The binder covers a mostly helical surface of the molecular chaperone DnaJ from Opitutae, where exposed aromatic and aliphatic side chains lie among polar and charged ones.

Target sequence, possibly a single domain of the protein: MKKSEIFLPKVAAKPGNMLFRFSLGQALYDEGETTSAIPHLKECANSREDWMLPRILLGKAMLADGQDANAKPILEAALQLAVEQDHDDPAKELRSILADF

Starting binder, a 77-residue miniprotein: QEEEDLEERAREALEVLKQMPEEARREVLERFFEKVGQYPEDFDFDDEDSYEALLNLIVSGGEDFLERLAKAVEEVQ

This is the structural model for those sequences.
Amino acid sequence: MKKSEIFLPKVAAKPGNMLFRFSLGQALYDEGETTSAIPHLKECANSREDWMLPRILLGKAMLADGQDANAKPILEAALQLAVEQDHDDPAKELRSILADF
Amino acid sequence: QEEEDLEERAREALEVLKQMPEEARREVLERFFEKVGQYPEDFDFDDEDSYEALLNLIVSGGEDFLERLAKAVEEVQ
Repeated sequence: MKKSEIFLPKVAAKPGNMLFRFSLGQALYDEGETTSAIPHLKECANSREDWMLPRILLGKAMLADGQDANAKPILEAALQLAVEQDHDDPAKELRSILADF
Repeated sequence: QEEEDLEERAREALEVLKQMPEEARREVLERFFEKVGQYPEDFDFDDEDSYEALLNLIVSGGEDFLERLAKAVEEVQ
């Protein structure tokens, strides 16, 4: 069973649970359903200003979906969080992605 | 391969966490969520789905997240 099929009903039952919503968005992204992943990852990012991971995944999903202009500010915010929270590997990846803009 | 090793190691770490007394589990997770800057309020200690979602978060965060979980466990034990 796909992870998205596991987490979709859990998100439906508890729509405010952002940990479940993040799992759904991540599963959809990993399964290649980038268009479907975006609204869930956006909800997670909007729920907290300081949450790095959904911003990384949202930006990447937007790039895969051809939304480069929308992705850029999200990835920039993710990089700031990665630096502030001492996540060295994500920061290195984000700098590499942003260098291509 | 490297991601498969990370997922299995994360599952093993979470099994250790599940065997701890409830108060210790809560303290570990509070320290872990603080170390990674995440959402401790969303975690339901009585819900296996919450642990699966935590696994997914750790795998998404990579080796760094797993190391921070291990450190949080050491600090409580």

All structures and binding outcomes here are computational estimates, and none has been measured. Each mutant is made from and compared with the template, the best design so far. Replacements are always in the binder.

## Mutant 1

Problem: Loop residue Tyr39 grazes target Arg48, and Gly61 in helix 3 grazes target Leu53. Suppose Y39W/G61V were present. Would predicted binding be poorer?

Solution: Yes, poorer, so the template stays. Trp39 still only grazes Arg48, while Val61 rests against target Leu53 and Pro90. The added bulk may fit badly, but neither replacement can be singled out.

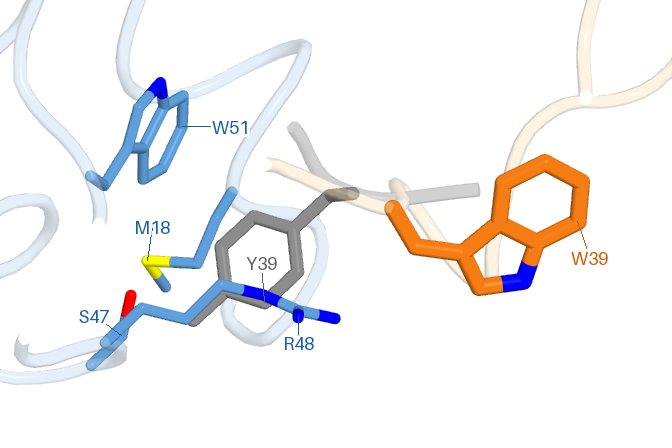
Y39W near target Met18, Ser47, Arg48 and Trp51, with the old side chain gray, the new one orange and target residues blue. Each close-up shows one of several predicted models, with close polar atoms joined by dashes; the description keeps to bonds found in a majority of the models.

## Mutant 2

Problem: Ser60 in helix 3 touches target Phe22. Is predicted binding lower or higher after S60E?

Solution: Higher, and this becomes the template. Glu60 lies against target Phe22, Leu53 and Leu57 and hydrogen-bonds to Gln26. Its longer stem and polar tip probably outweigh repulsion from nearby target Asp30.

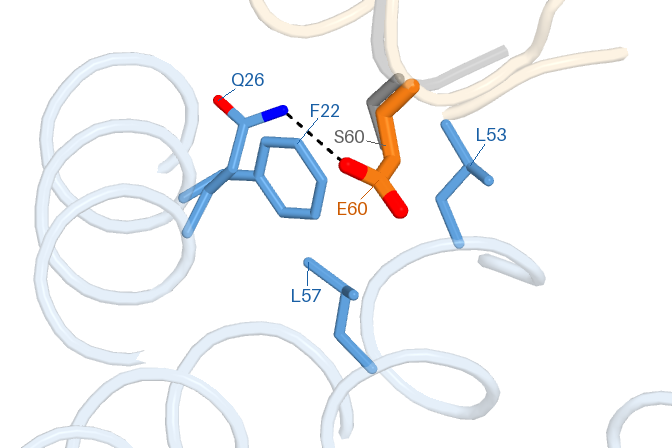
S60E with target Phe22, Gln26, Leu53 and Leu57.

## Mutant 3

Problem: In the loop, Gly37 skims target Trp51, while Gln38 contacts target Met18, Arg48 and Trp51 and hydrogen-bonds to Ser47. Is predicted binding preserved, improved, or reduced following G37H/Q38A?

Solution: Improved, and both replacements are kept. His37 hydrogen-bonds to target Asp50 and leans on Asp50 and Gln85. Ala38 retains only Trp51, and binder Tyr39 settles against Arg48. The histidine's new contacts may explain the gain, though it is not tested alone.

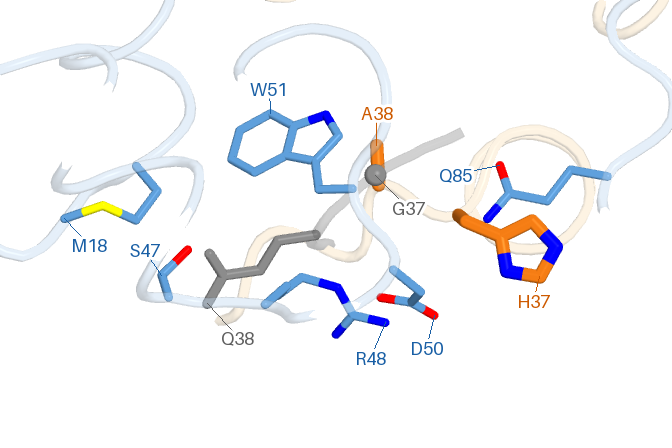
G37H/Q38A with target Met18, Ser47, Arg48, Asp50, Trp51 and Gln85.

## Mutant 4

Problem: Glu3 in helix 1 has no lasting target contact. With E3P, would the design be a poorer binder in the model?

Solution: No, about as good as before, and the template stays. Pro3 makes no contact either, and proline is often tolerated at the start of a helix.

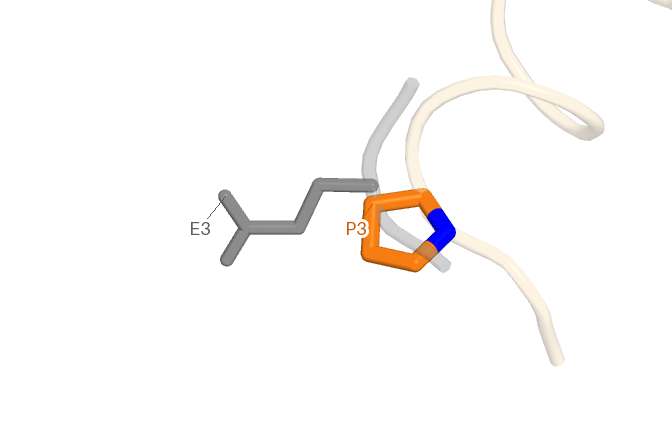
E3P, with no target residue near enough to draw.

## Mutant 5

Problem: Asn56 in helix 3 hydrogen-bonds to target Lys3 and Ser23, and through its backbone to Gln26. Is computed binding lower or higher after N56Y?

Solution: Much lower, so Asn56 stays. Tyr56 lies against target Lys3 and Phe7 but keeps only the backbone bond, and binder Leu57 loses target Leu19. The ring probably cannot substitute for a small amide's hydrogen bonds.

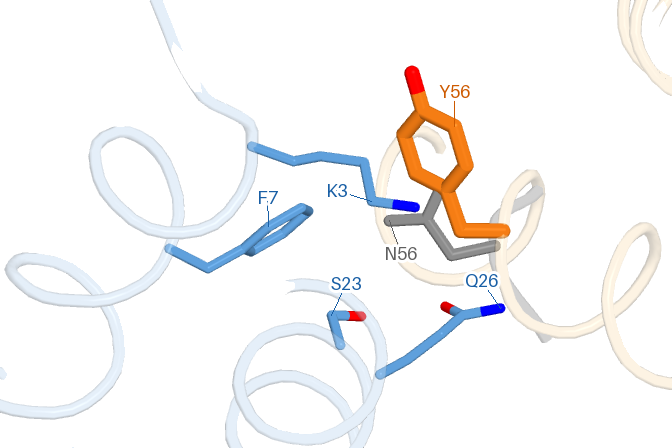
N56Y with target Lys3, Phe7, Ser23 and Gln26.

## Mutant 6

Problem: Val36 in helix 2 brushes target Gln85 and His87. Glu60 touches target Phe22, Leu53 and Leu57 and bonds to Gln26. Does V36A/E60N preserve, improve, or reduce predicted binding?

Solution: It greatly reduces it, and the template stays. Ala36 has no steady contact. Asn60 touches Phe22 and Gln26 but loses the leucines and the hydrogen bond, and the backbone of binder Asn56 also releases Gln26. Shortening residue 60 is a plausible cause, although V36A may contribute.

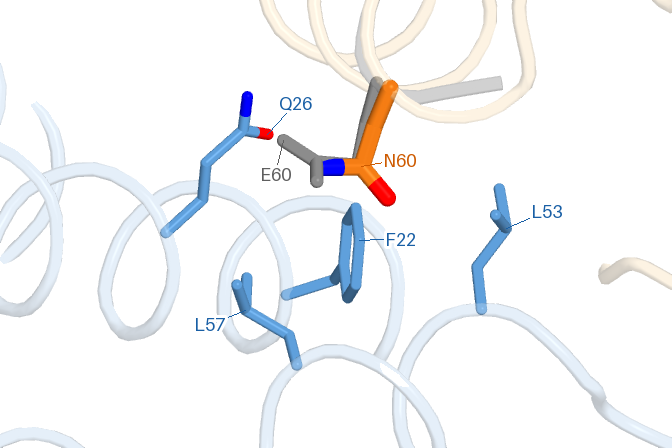
E60N with target Phe22, Gln26, Leu53 and Leu57.

## Mutant 7

Problem: Loop residue Phe43 touches target Leu19. Asp49 in helix 3 contacts target Phe20 and forms a salt bridge with Lys10. Suppose F43Y/D49R were present. Would predicted binding be poorer?

Solution: Yes, far poorer, and neither is kept. Tyr43 leaves Leu19. Arg49 touches target Ile6, Lys10 and Phe20, while binder Asp47 takes over the salt bridge. A positive charge beside Lys10 may be costly, but its effect cannot be separated from that of F43Y.

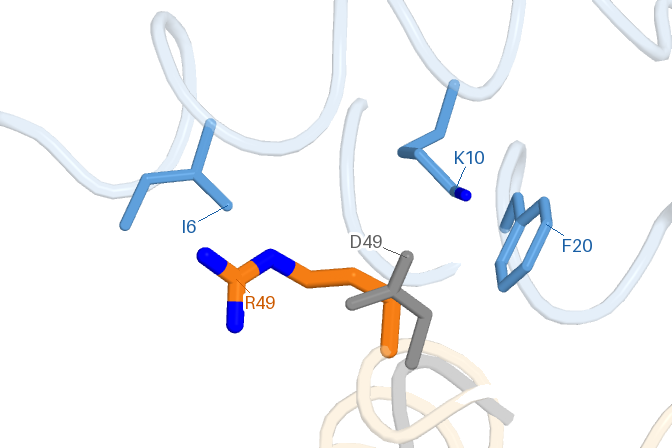
D49R with target Ile6, Lys10 and Phe20.

## Mutant 8

Problem: Loop residue Asp47 grazes target Phe20, and Phe65 in helix 4 rests on target Met52, Leu53 and His87. Is modelled binding lower or higher after D47A/F65S?

Solution: Neither; it is essentially the same, and the template stays. Ala47 has no steady contact, and Ser65 only skims Leu53. The contacts do not explain why losing the ring costs so little.

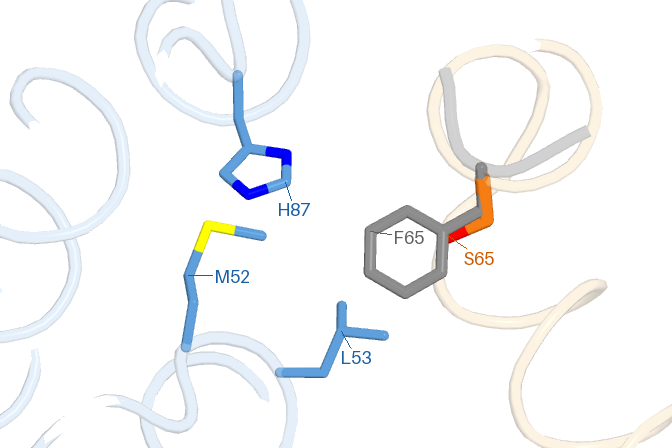
F65S with target Met52, Leu53 and His87.

## Mutant 9

Problem: Glu22 in helix 2 makes no steady target contact. Is predicted binding preserved, improved, or reduced following E22L?

Solution: Preserved, with no change of template. Leu22 also stays clear of the target, so the lost charge probably matters little to the interface.

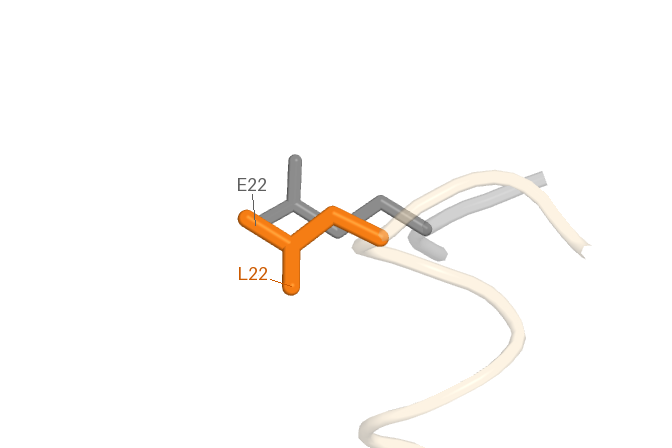
E22L, with no target residue close enough to show.

## Mutant 10

Problem: Glu52 in helix 3 lies against target Phe7. Would E52W make this a poorer binder in the model?

Solution: No, about as good, and Glu52 stays. Trp52 spreads over target Lys3, Ile6 and Phe7, but binder Ala53 loses Phe7. Gain and loss may cancel.

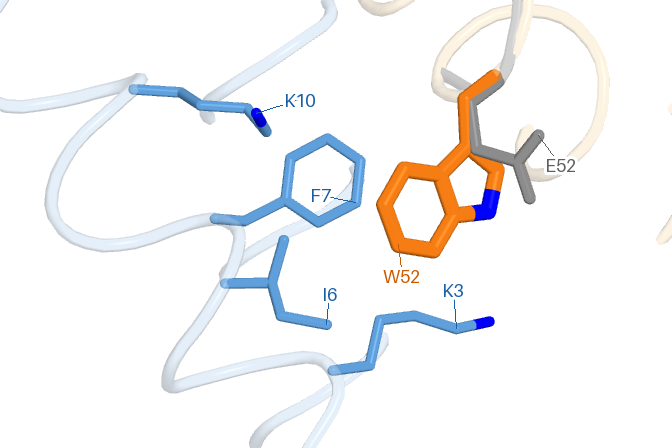
E52W with target Lys3, Ile6, Phe7 and Lys10.

## Mutant 11

Problem: Asn56 hydrogen-bonds to target Lys3, Ser23 and Gln26. Is predicted binding lower or higher after N56I?

Solution: Lower, so the template stays. Ile56 touches target Phe7, Ser23 and Gln26 without bonding to them. Nonpolar contact seems a poor exchange for the hydrogen bonds.

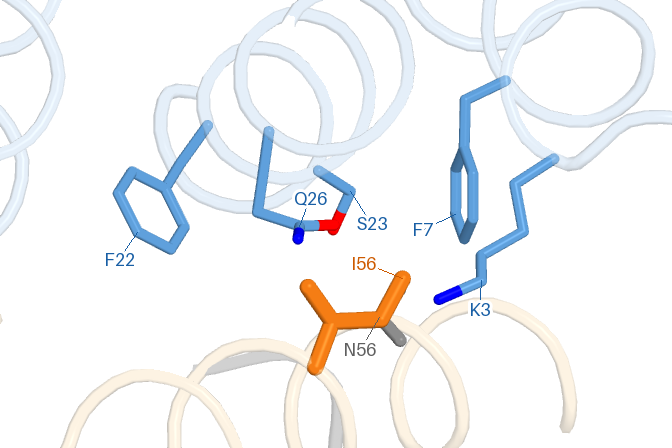
N56I with target Lys3, Phe7, Phe22, Ser23 and Gln26.

## Mutant 12

Problem: Loop residue Pro40 brushes target Leu19, and Asn56 bridges target Lys3 and Ser23. Does P40M/N56Q preserve, improve, or reduce computed binding?

Solution: It sharply reduces it, and neither is kept. Met40 has no steady contact. Gln56 keeps the bonds to target Lys3 and Gln26 but misses Ser23, and binder Leu57 loses target Leu19 and Trp51. The amide may reach too far, or removing proline may loosen the loop.

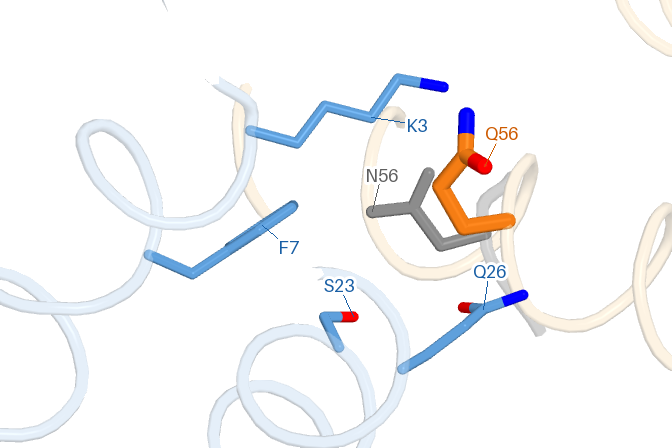
N56Q with target Lys3, Phe7, Ser23 and Gln26.

## Mutant 13

Problem: Asp49 pairs with target Lys10 and touches Phe20. Suppose D49I were present. Would predicted binding be poorer?

Solution: No, about the same, and Asp49 stays. Ile49 contacts target Ile6, Phe7, Lys10 and Phe20. Hydrophobic contact apparently makes up for the salt bridge, so losing that pairing is unlikely by itself to explain mutant 7.

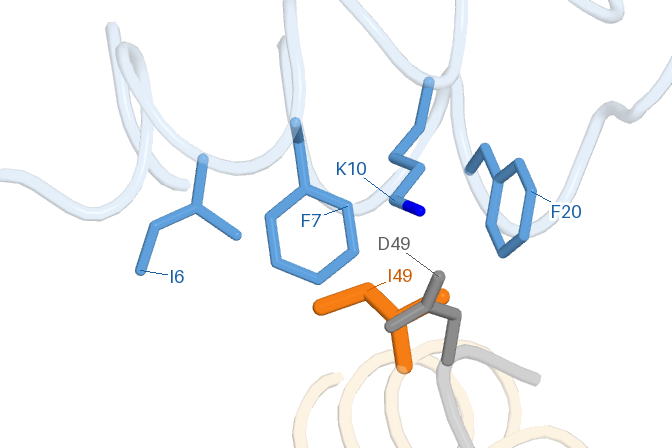
D49I with target Ile6, Phe7, Lys10 and Phe20.

## Mutant 14

Problem: Tyr39 in the loop rests against target Arg48. Is predicted binding lower or higher after Y39N?

Solution: Higher, and this becomes the template. Asn39 hardly reaches Arg48, but the backbone of binder His37 now hydrogen-bonds to it, and binder Asp42 bonds to target Asn17 and the Met18 backbone. Binder Phe43 loses target Leu19, and binder Leu57 loses Trp51. The smaller residue may let the loop settle differently.

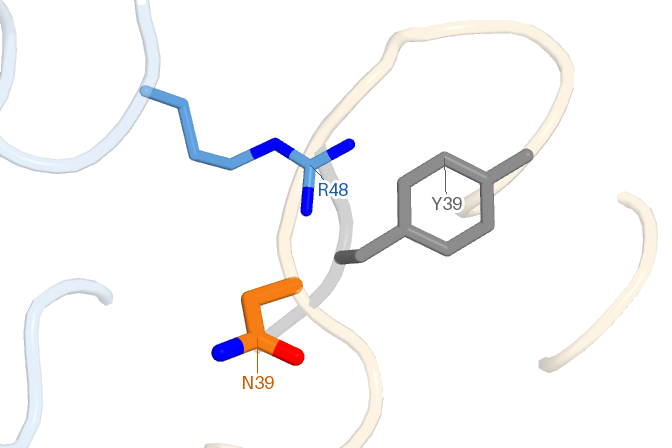
Y39N with target Arg48.

## Mutant 15

Problem: The amide of Asn56 still bonds to target Lys3 and Ser23. Is modelled binding preserved, improved, or reduced following N56F?

Solution: Reduced, so Asn56 stays. Phe56 lies against target Lys3 and Phe7 and keeps only the backbone bond to Gln26. Every replacement here loses the Ser23 bond, which suggests that it matters.

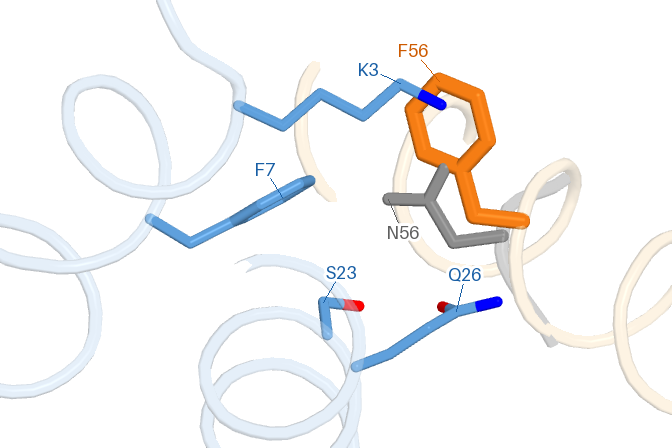
N56F with target Lys3, Phe7, Ser23 and Gln26.

## Mutant 16

Problem: Loop residue Glu41 has no lasting target contact. Would E41D make this a poorer binder in the model?

Solution: No, about as good, and the template stays. Asp41 keeps the charge and also makes no steady contact, which probably explains the similar result.

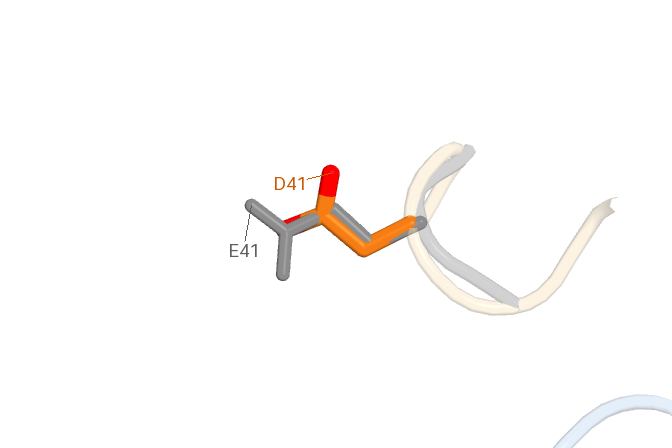
E41D, with no target residue near enough to draw.

## What the target wants

The best design carries G37H/Q38A/Y39N/S60E and is predicted to bind far better than the starting binder.

Final sequence: QEEEDLEERAREALEVLKQMPEEARREVLERFFEKVHANPEDFDFDDEDSYEALLNLIVEGGEDFLERLAKAVEEVQ

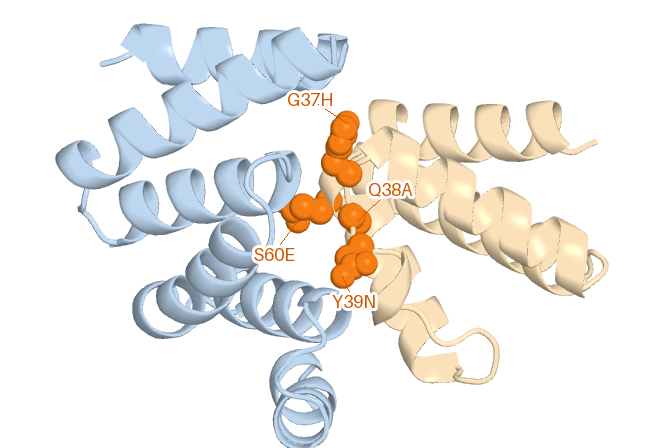
The whole final complex, with the target pale blue, the binder pale orange and the side chains that differ from the start as orange spheres.

The predictions favor an interface centered on binder helix 3. Position 56 wants asparagine, a short amide reaching target Lys3 and Ser23. Position 60 suits glutamate, long enough to cover target Phe22, Leu53 and Leu57 and bond to Gln26. Binder Ala53 and Leu57, never varied, cover the hydrophobic patch around target Leu19. In the loop, the predictions favor His37 beside target Asp50, paired with Ala38 on Trp51, and asparagine over tyrosine at 39.

Position 49 accepts aspartate or isoleucine, and 52 glutamate or tryptophan. Helix 4 meets target His87, though its Phe65 appears dispensable, and the replacements away from the interface bring no predicted gain. The predictions argue against aromatic or branched hydrophobic residues at 56. Less certainly, because each comes with a second replacement, they disfavor glutamine at 56, asparagine at 60, arginine beside target Lys10, and added bulk at 39 and 61.